# Mutating a nanobody against the FKBP-type domain of trigger factor

## The starting design and its interface

The starting design is a nanobody directed at the FKBP-type PPIase domain of trigger factor from *Syntrophotalea carbinolica*.

Target sequence: GDIAVIDFEGFVDGEAFAGGKAEGHELELGSNSFIPGFEDQVVGMECGQDKDIEVAFPEDYGNEELAGKPAVFKVRLNQIKERVLP

Starting nanobody: QVQLQESGGGLVQAGGSLRLSCTASGRTDSIKEMGWFRQAPGKEREFVATVILINGETDYADSVKGRFTISRDNAKNTVYLQMNSLKPEDTAVYYCAAARFAFGEFEALVEYWGQGTQVTVSS

Numbering is sequential along each chain and follows no antibody scheme. All structures here are predictions, and effects on binding are inferred from how their interfaces score, not from experiment.

The nanobody engages the target mostly through CDR3. Its F101 and F103 rest against a hydrophobic surface that includes target F34 and I35, while its R100 forms a salt bridge with target D60. Further along, binder E105, A108, L109 and E111 hydrogen-bond to the target loops around G19 and Y61. In CDR1, binder K32 leans on target N32.

## Candidate 1: F103Y

Binder F103 sits among target F8, F34, I35 and F73. With tyrosine in its place, predicted binding is weaker. No reliable pose emerges, possibly because the added hydroxyl is costly to bury among nonpolar side chains.

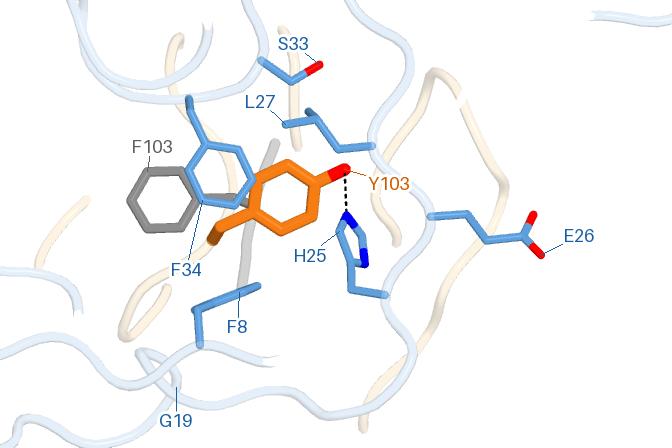
F103Y near target F8, H25 and F34, with the old side chain gray, the new one orange and target residues blue. In every panel, a dashed line is a polar contact in that particular model; the discussion ignores those that don't recur across predictions.

## Candidate 2: V110F

Binder V110, in CDR3, only grazes target N63. Phenylalanine here is computed to be unfavorable and leaves the nanobody's placement uncertain. So marginal a contact does not explain the loss.

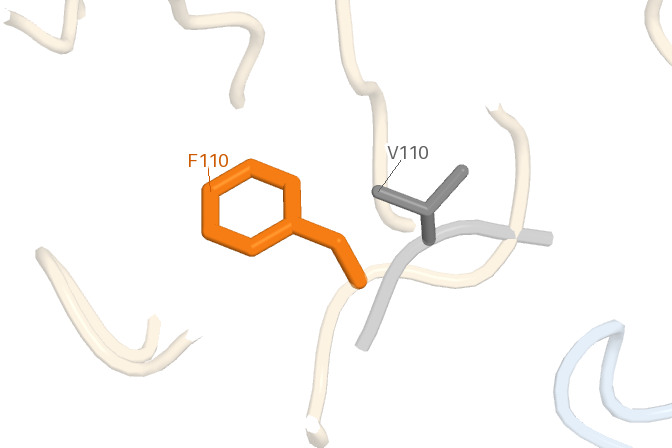
V110F, with no target residue close enough to be drawn.

## Candidate 3: F103S

Serine replaces the binder ring that contacts target F8, F34, I35 and F73. This candidate is a poorer predicted binder and cannot be docked with confidence. A small polar side chain presumably leaves the hydrophobic pocket unfilled.

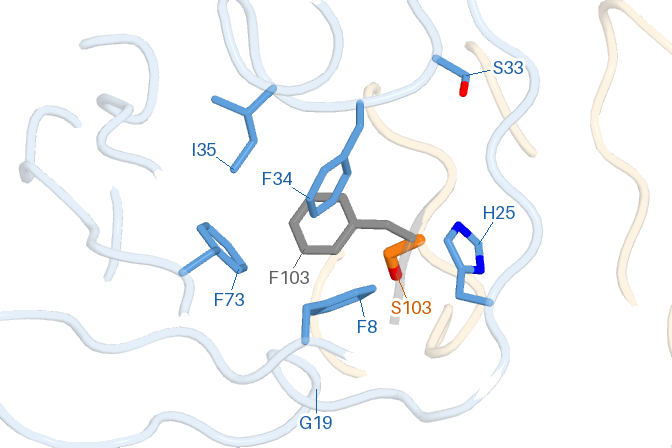
F103S amid target F8, F34, I35 and F73.

## Candidate 4: F101E + E105D + L109R

Binder F101 spans target S33 through P36, along with P58 and Y61, while the backbones of binder E105 and L109 bond to target G19 and Y61, respectively. Predicted affinity falls sharply, and no dependable complex is obtained. Putting charges in place of hydrophobic residues is a plausible cause, though the mutations cannot be separated.

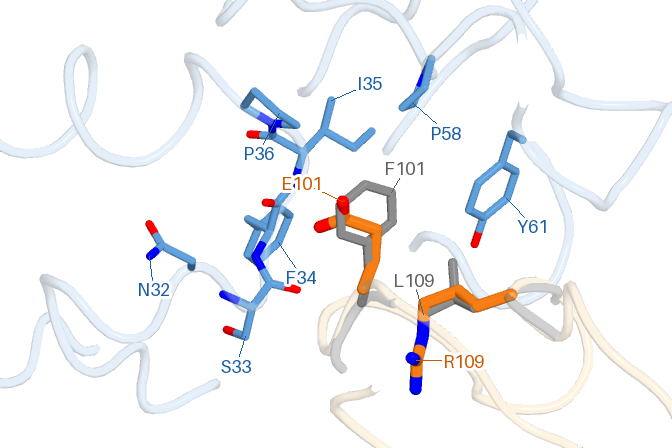
F101E and L109R laid onto the earlier design's pose, near target F34, I35, P36 and Y61.

## Candidate 5: I54R + A102S + E105D

Binder I54, in CDR2, has no lasting contact with the target, whereas A102 and E105 make backbone hydrogen bonds to target S33 and G19. The combination is predicted to boost binding and becomes the best design so far.

Binder R54 forms a salt bridge with target E28 and lies against S31, and S102 and D105 preserve the backbone bonds. Binder F103 gains target F17, while A108 leaves target G19. The new charge pair is an attractive explanation, but no candidate tests it alone.

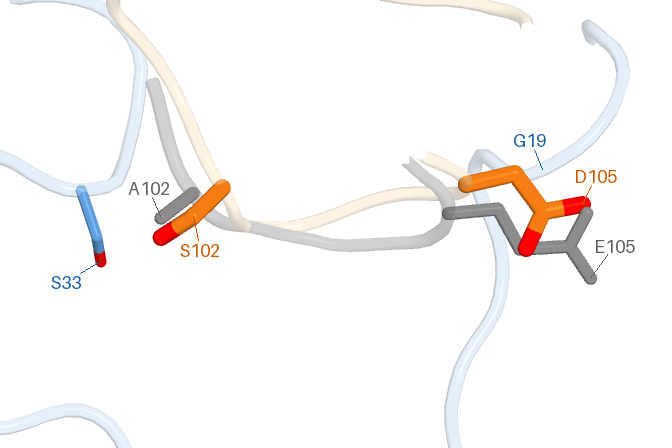
E105D and A102S beside target G19 and S33.

## Candidate 6: G104W

Binder G104, next to F103 in CDR3, skims target G19. Tryptophan at this position is predicted to diminish binding.

The indole reaches target F8, but binder F103 trades target F17 for H25 and F38, and binder F101 loses target P36. Binder K32 also exchanges packing for a backbone hydrogen bond at target N32. The added bulk appears to unseat the neighboring rings.

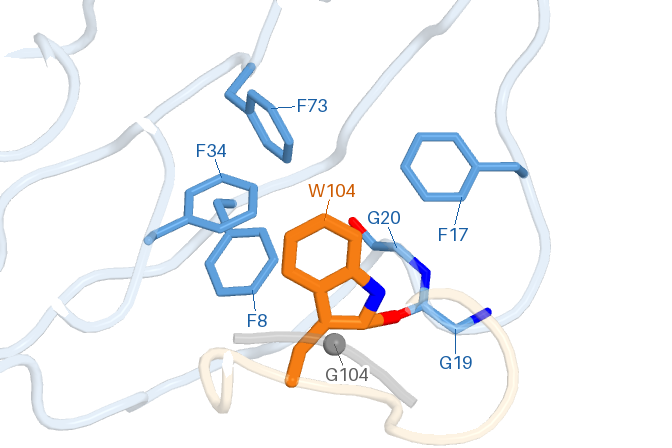
G104W near target F8, F17, G19 and F34.

## Candidate 7: K32G + A108L

Binder K32 rests on target N32, and A108 bonds through its backbone to target N63. Predicted binding is much stronger with these mutations, making this the best design so far.

Binder G32 makes no persistent contact, while L108 keeps the N63 bond and meets target F17 and A18. Binder F101 gains target F57, F103 loses target F8, and D105 moves its backbone bond from target G19 to A18. CDR3 seems to settle differently, although this comparison cannot say which mutation is responsible.

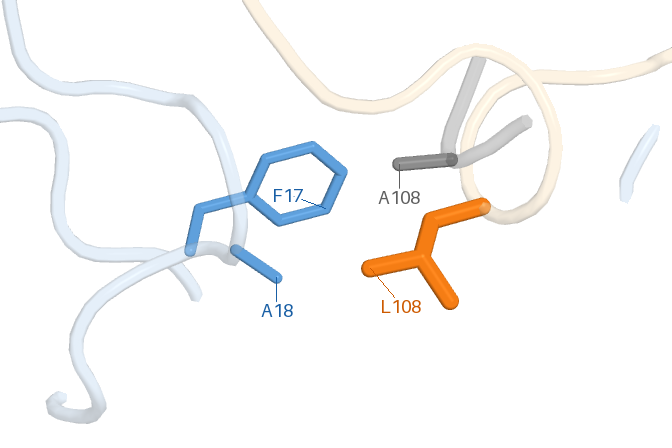
A108L next to target F17 and A18.

## Candidate 8: R100D + V110N

Binder R100 pairs with target D60 by both a salt bridge and a bond to its backbone, and lies along Y61. The main chain of binder V110 now bonds to target N63. The double mutation is computed to be strongly unfavorable and yields no trustworthy pose. An aspartate facing target D60 would turn attraction into repulsion, though V110N may contribute.

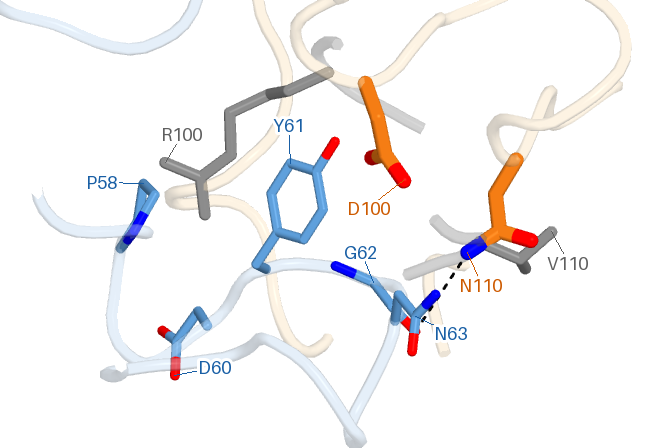
R100D and V110N by target D60, Y61 and N63.

## Candidate 9: L108A + E111D

Binder L108 touches target F17 and A18 and bonds to N63. Binder E111 lies against target Y61 and G62 and bonds to the G62 backbone. Predicted affinity is essentially unchanged, so the best design so far is retained.

Binder A108 keeps only target F17, and D111 retains the hydrogen bond but no longer nestles against G62. Binder V110 loses its bond to target N63, while R100 reaches target P58 and F103 gains a backbone bond to target S33. These gains and losses may offset one another.

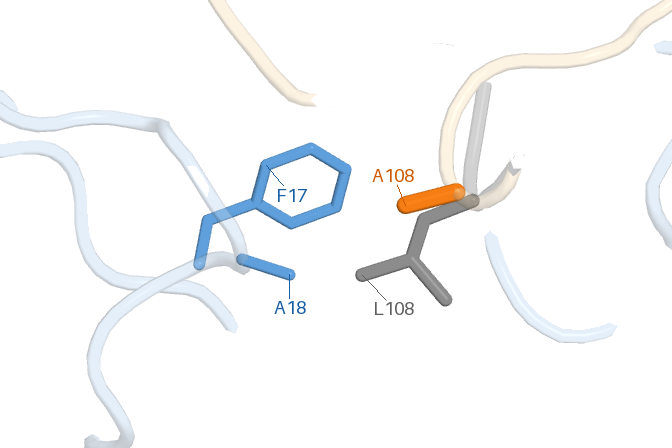
L108A beside target F17 and A18.

## Candidate 10: E111D

Here the binder glutamate lying against target Y61 and G62 is shortened while L108 stays. The result is a far poorer predicted binder.

Binder D111 still bonds to target G62 but loses its packing there. Binder D105 and V110 lose their bonds to target A18 and N63, and L109 parts from target F17. Glutamate's extra methylene may let this residue reach the target without displacing the rest of CDR3.

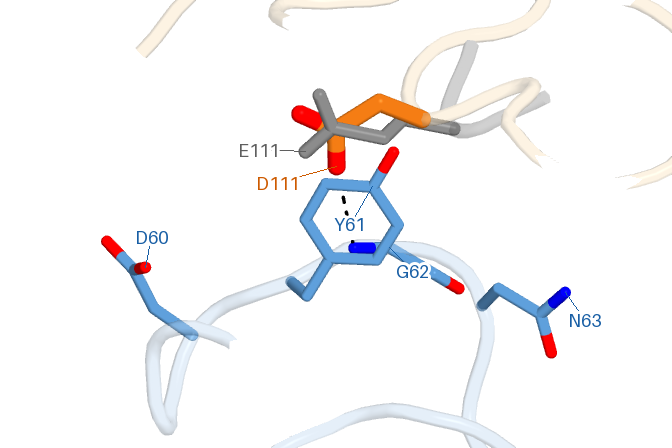
E111D alongside target Y61, G62 and N63.

## Candidate 11: R54D + F103Y + D105Q

Binder R54 pairs with target E28, F103 is enclosed by target F17, F34, I35, F57 and F73, and D105 bonds to the backbone of target A18. Predicted binding is far weaker, with no well-defined complex. F103Y was already computed to be unfavorable alone, and an aspartate near target E28 probably adds repulsion. The role of D105Q is unresolved.

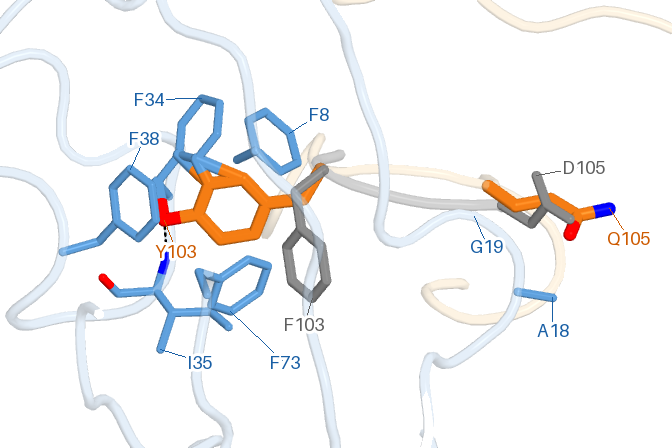
F103Y and D105Q near target A18, F34, I35 and F73.

## Candidate 12: L108A

Alanine alone replaces the binder leucine that contacts target F17, A18 and N63. Predicted affinity rises, and this becomes the best design so far.

Binder A108 touches only target F17, while F103 gains a backbone bond to target S33, perhaps because the smaller residue lets the loop seat better. This design differs from candidate 5 only by K32G, so the glycine accounts for the large predicted gain between them, although the contacts do not show why. The result also suggests that E111D canceled the benefit of L108A in candidate 9.

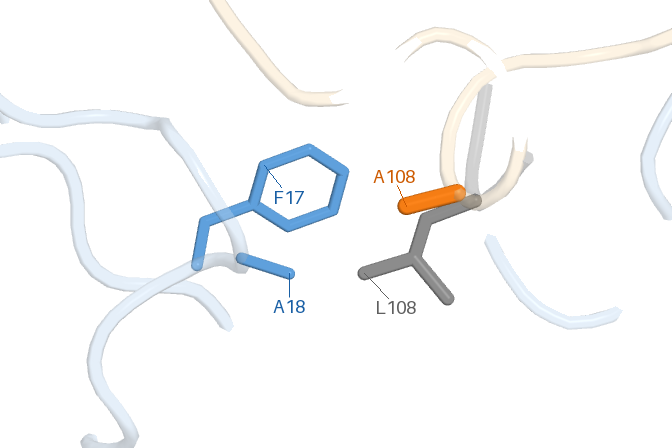
L108A with target F17 and A18.

## Candidate 13: E111F

Phenylalanine takes the place of binder E111, which contacts target Y61 and bonds to the G62 backbone. The mutation is predicted to diminish binding greatly, and the binding mode becomes uncertain. A phenyl ring cannot accept the hydrogen bond that a carboxylate can.

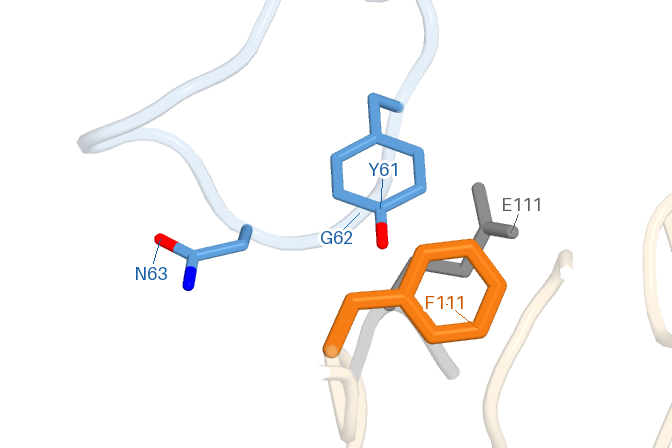
E111F near target Y61, G62 and N63.

## Candidate 14: E111W

The same binder glutamate, lying along target Y61 and G62, becomes tryptophan. Predicted affinity drops steeply, again without a credible pose. Taken with the aspartate and phenylalanine results, this suggests that the site needs both glutamate's reach and its hydrogen-bond acceptor.

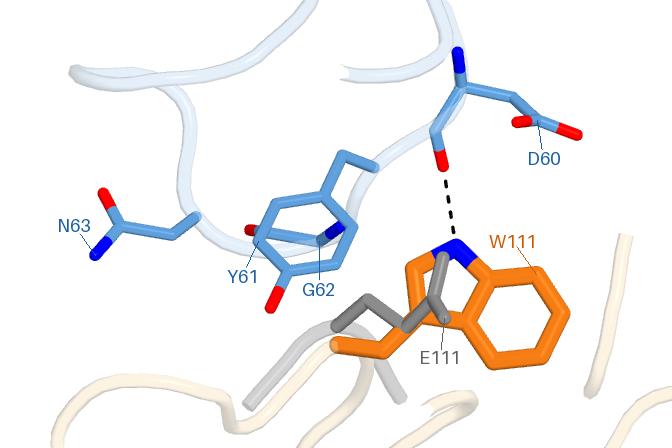
E111W near target D60, Y61, G62 and N63.

## Candidate 15: R54K + F101Y + L109F

Binder R54 contacts target E28 and S31, F101 covers the surface from target F34 to Y61, and L109 rests on target F17 and F57. Together the mutations are computed to be highly unfavorable.

Binder K54 lacks the salt bridge and merely brushes target S31. Binder Y101 loses target P36, F57 and P58, while F109 adds target F34. Binder F103 slides from target F17 and I35 toward I6, F8 and H25, giving up its bond to S33. The larger side chains may crowd the pocket, but no single mutation can be blamed.

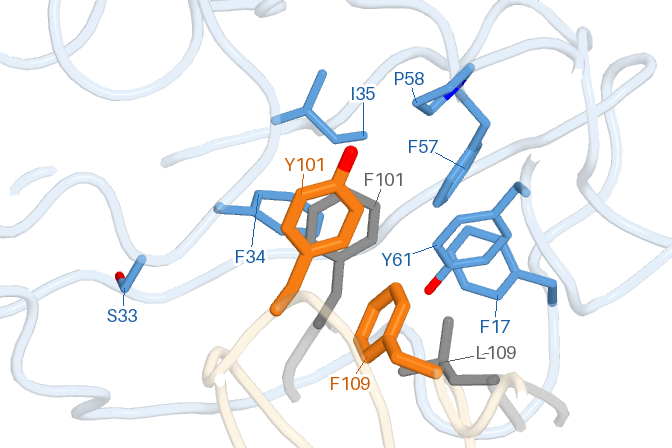
F101Y and L109F among target F17, F34, F57 and Y61.

## Candidate 16: R54L + L109A + E111Y

These mutations replace the binder residues that pair with target E28, cover target F17 and F57, and bond to target G62, respectively. The candidate is a much poorer predicted binder and cannot be placed reliably. A salt bridge and nonpolar packing are presumably lost together, and other aromatics at binder position 111 have already fared badly.

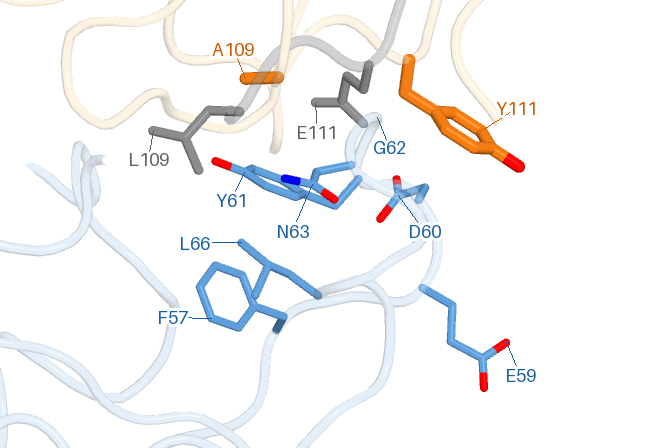
E111Y and L109A near target F57, Y61 and G62.

## Candidate 17: F103M + D105H + A108I

Binder F103 fills the aromatic pocket, D105 bonds to the backbone of target A18, and A108 touches target F17. Predicted binding is much weaker.

Binder M103 keeps target F34, I35 and F73 but loses F17, F57 and the S33 bond. Binder H105 shifts to target F8, F17 and G20, while I108 contacts target F17, A18 and N63. Binder L109 loses target F17, and V110 its bond to target N63. The new contacts apparently fail to compensate for looser pocket packing, though individual effects are unknown.

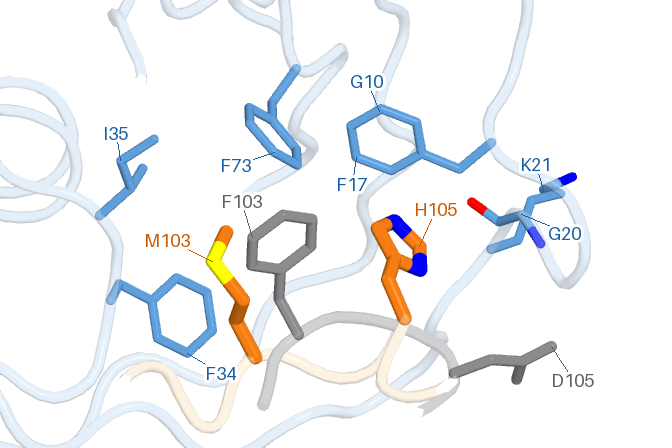
F103M and D105H near target F17, G20, F34 and F73.

## The final design

The best design overall is candidate 12, which carries K32G + I54R + A102S + E105D relative to the start. Its interface is confidently modelled, and its predicted binding is far stronger than the starting nanobody's.

Final sequence: QVQLQESGGGLVQAGGSLRLSCTASGRTDSIGEMGWFRQAPGKEREFVATVILRNGETDYADSVKGRFTISRDNAKNTVYLQMNSLKPEDTAVYYCAAARFSFGDFEALVEYWGQGTQVTVSS

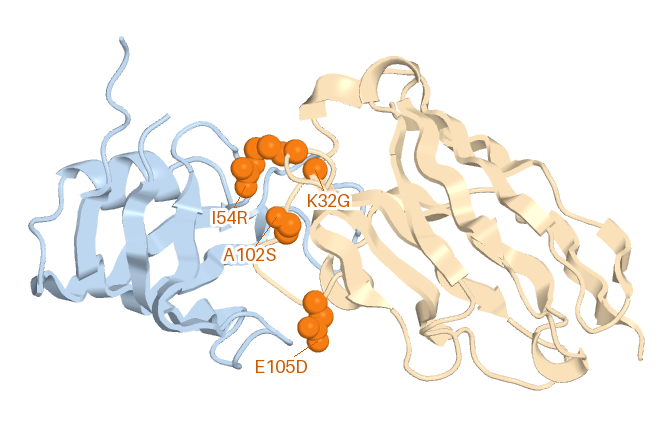
The whole final complex, with the target pale blue, the binder pale orange and side chains that differ from the start as orange spheres.

## What this target wants from a binder

The predictions favor a hydrophobic CDR3 core of F101, F103 and L109 against target F17, F34, I35, F57 and F73. Phenylalanine suits binder position 103 better than tyrosine or serine, while the preferences at 101 and 109 rest on combined mutations.

Around this core, the models favor binder arginines at 54 and 100, facing target E28 and D60, although neither is tested alone. Full-length glutamate at binder position 111, against target Y61 and G62, is well supported. Backbone hydrogen bonds from binder S102, F103, D105, L109 and V110 fasten the loop to target S33, A18, Y61 and N63.

Small residues are preferred at several binder positions: glycine over lysine at 32, glycine over tryptophan at 104, alanine over leucine at 108 and valine over phenylalanine at 110. The predictions argue against polar groups in the pocket, acids opposite the target's acids, a shortened or aromatic residue at 111, and bulk that adds contacts while displacing the central phenylalanines.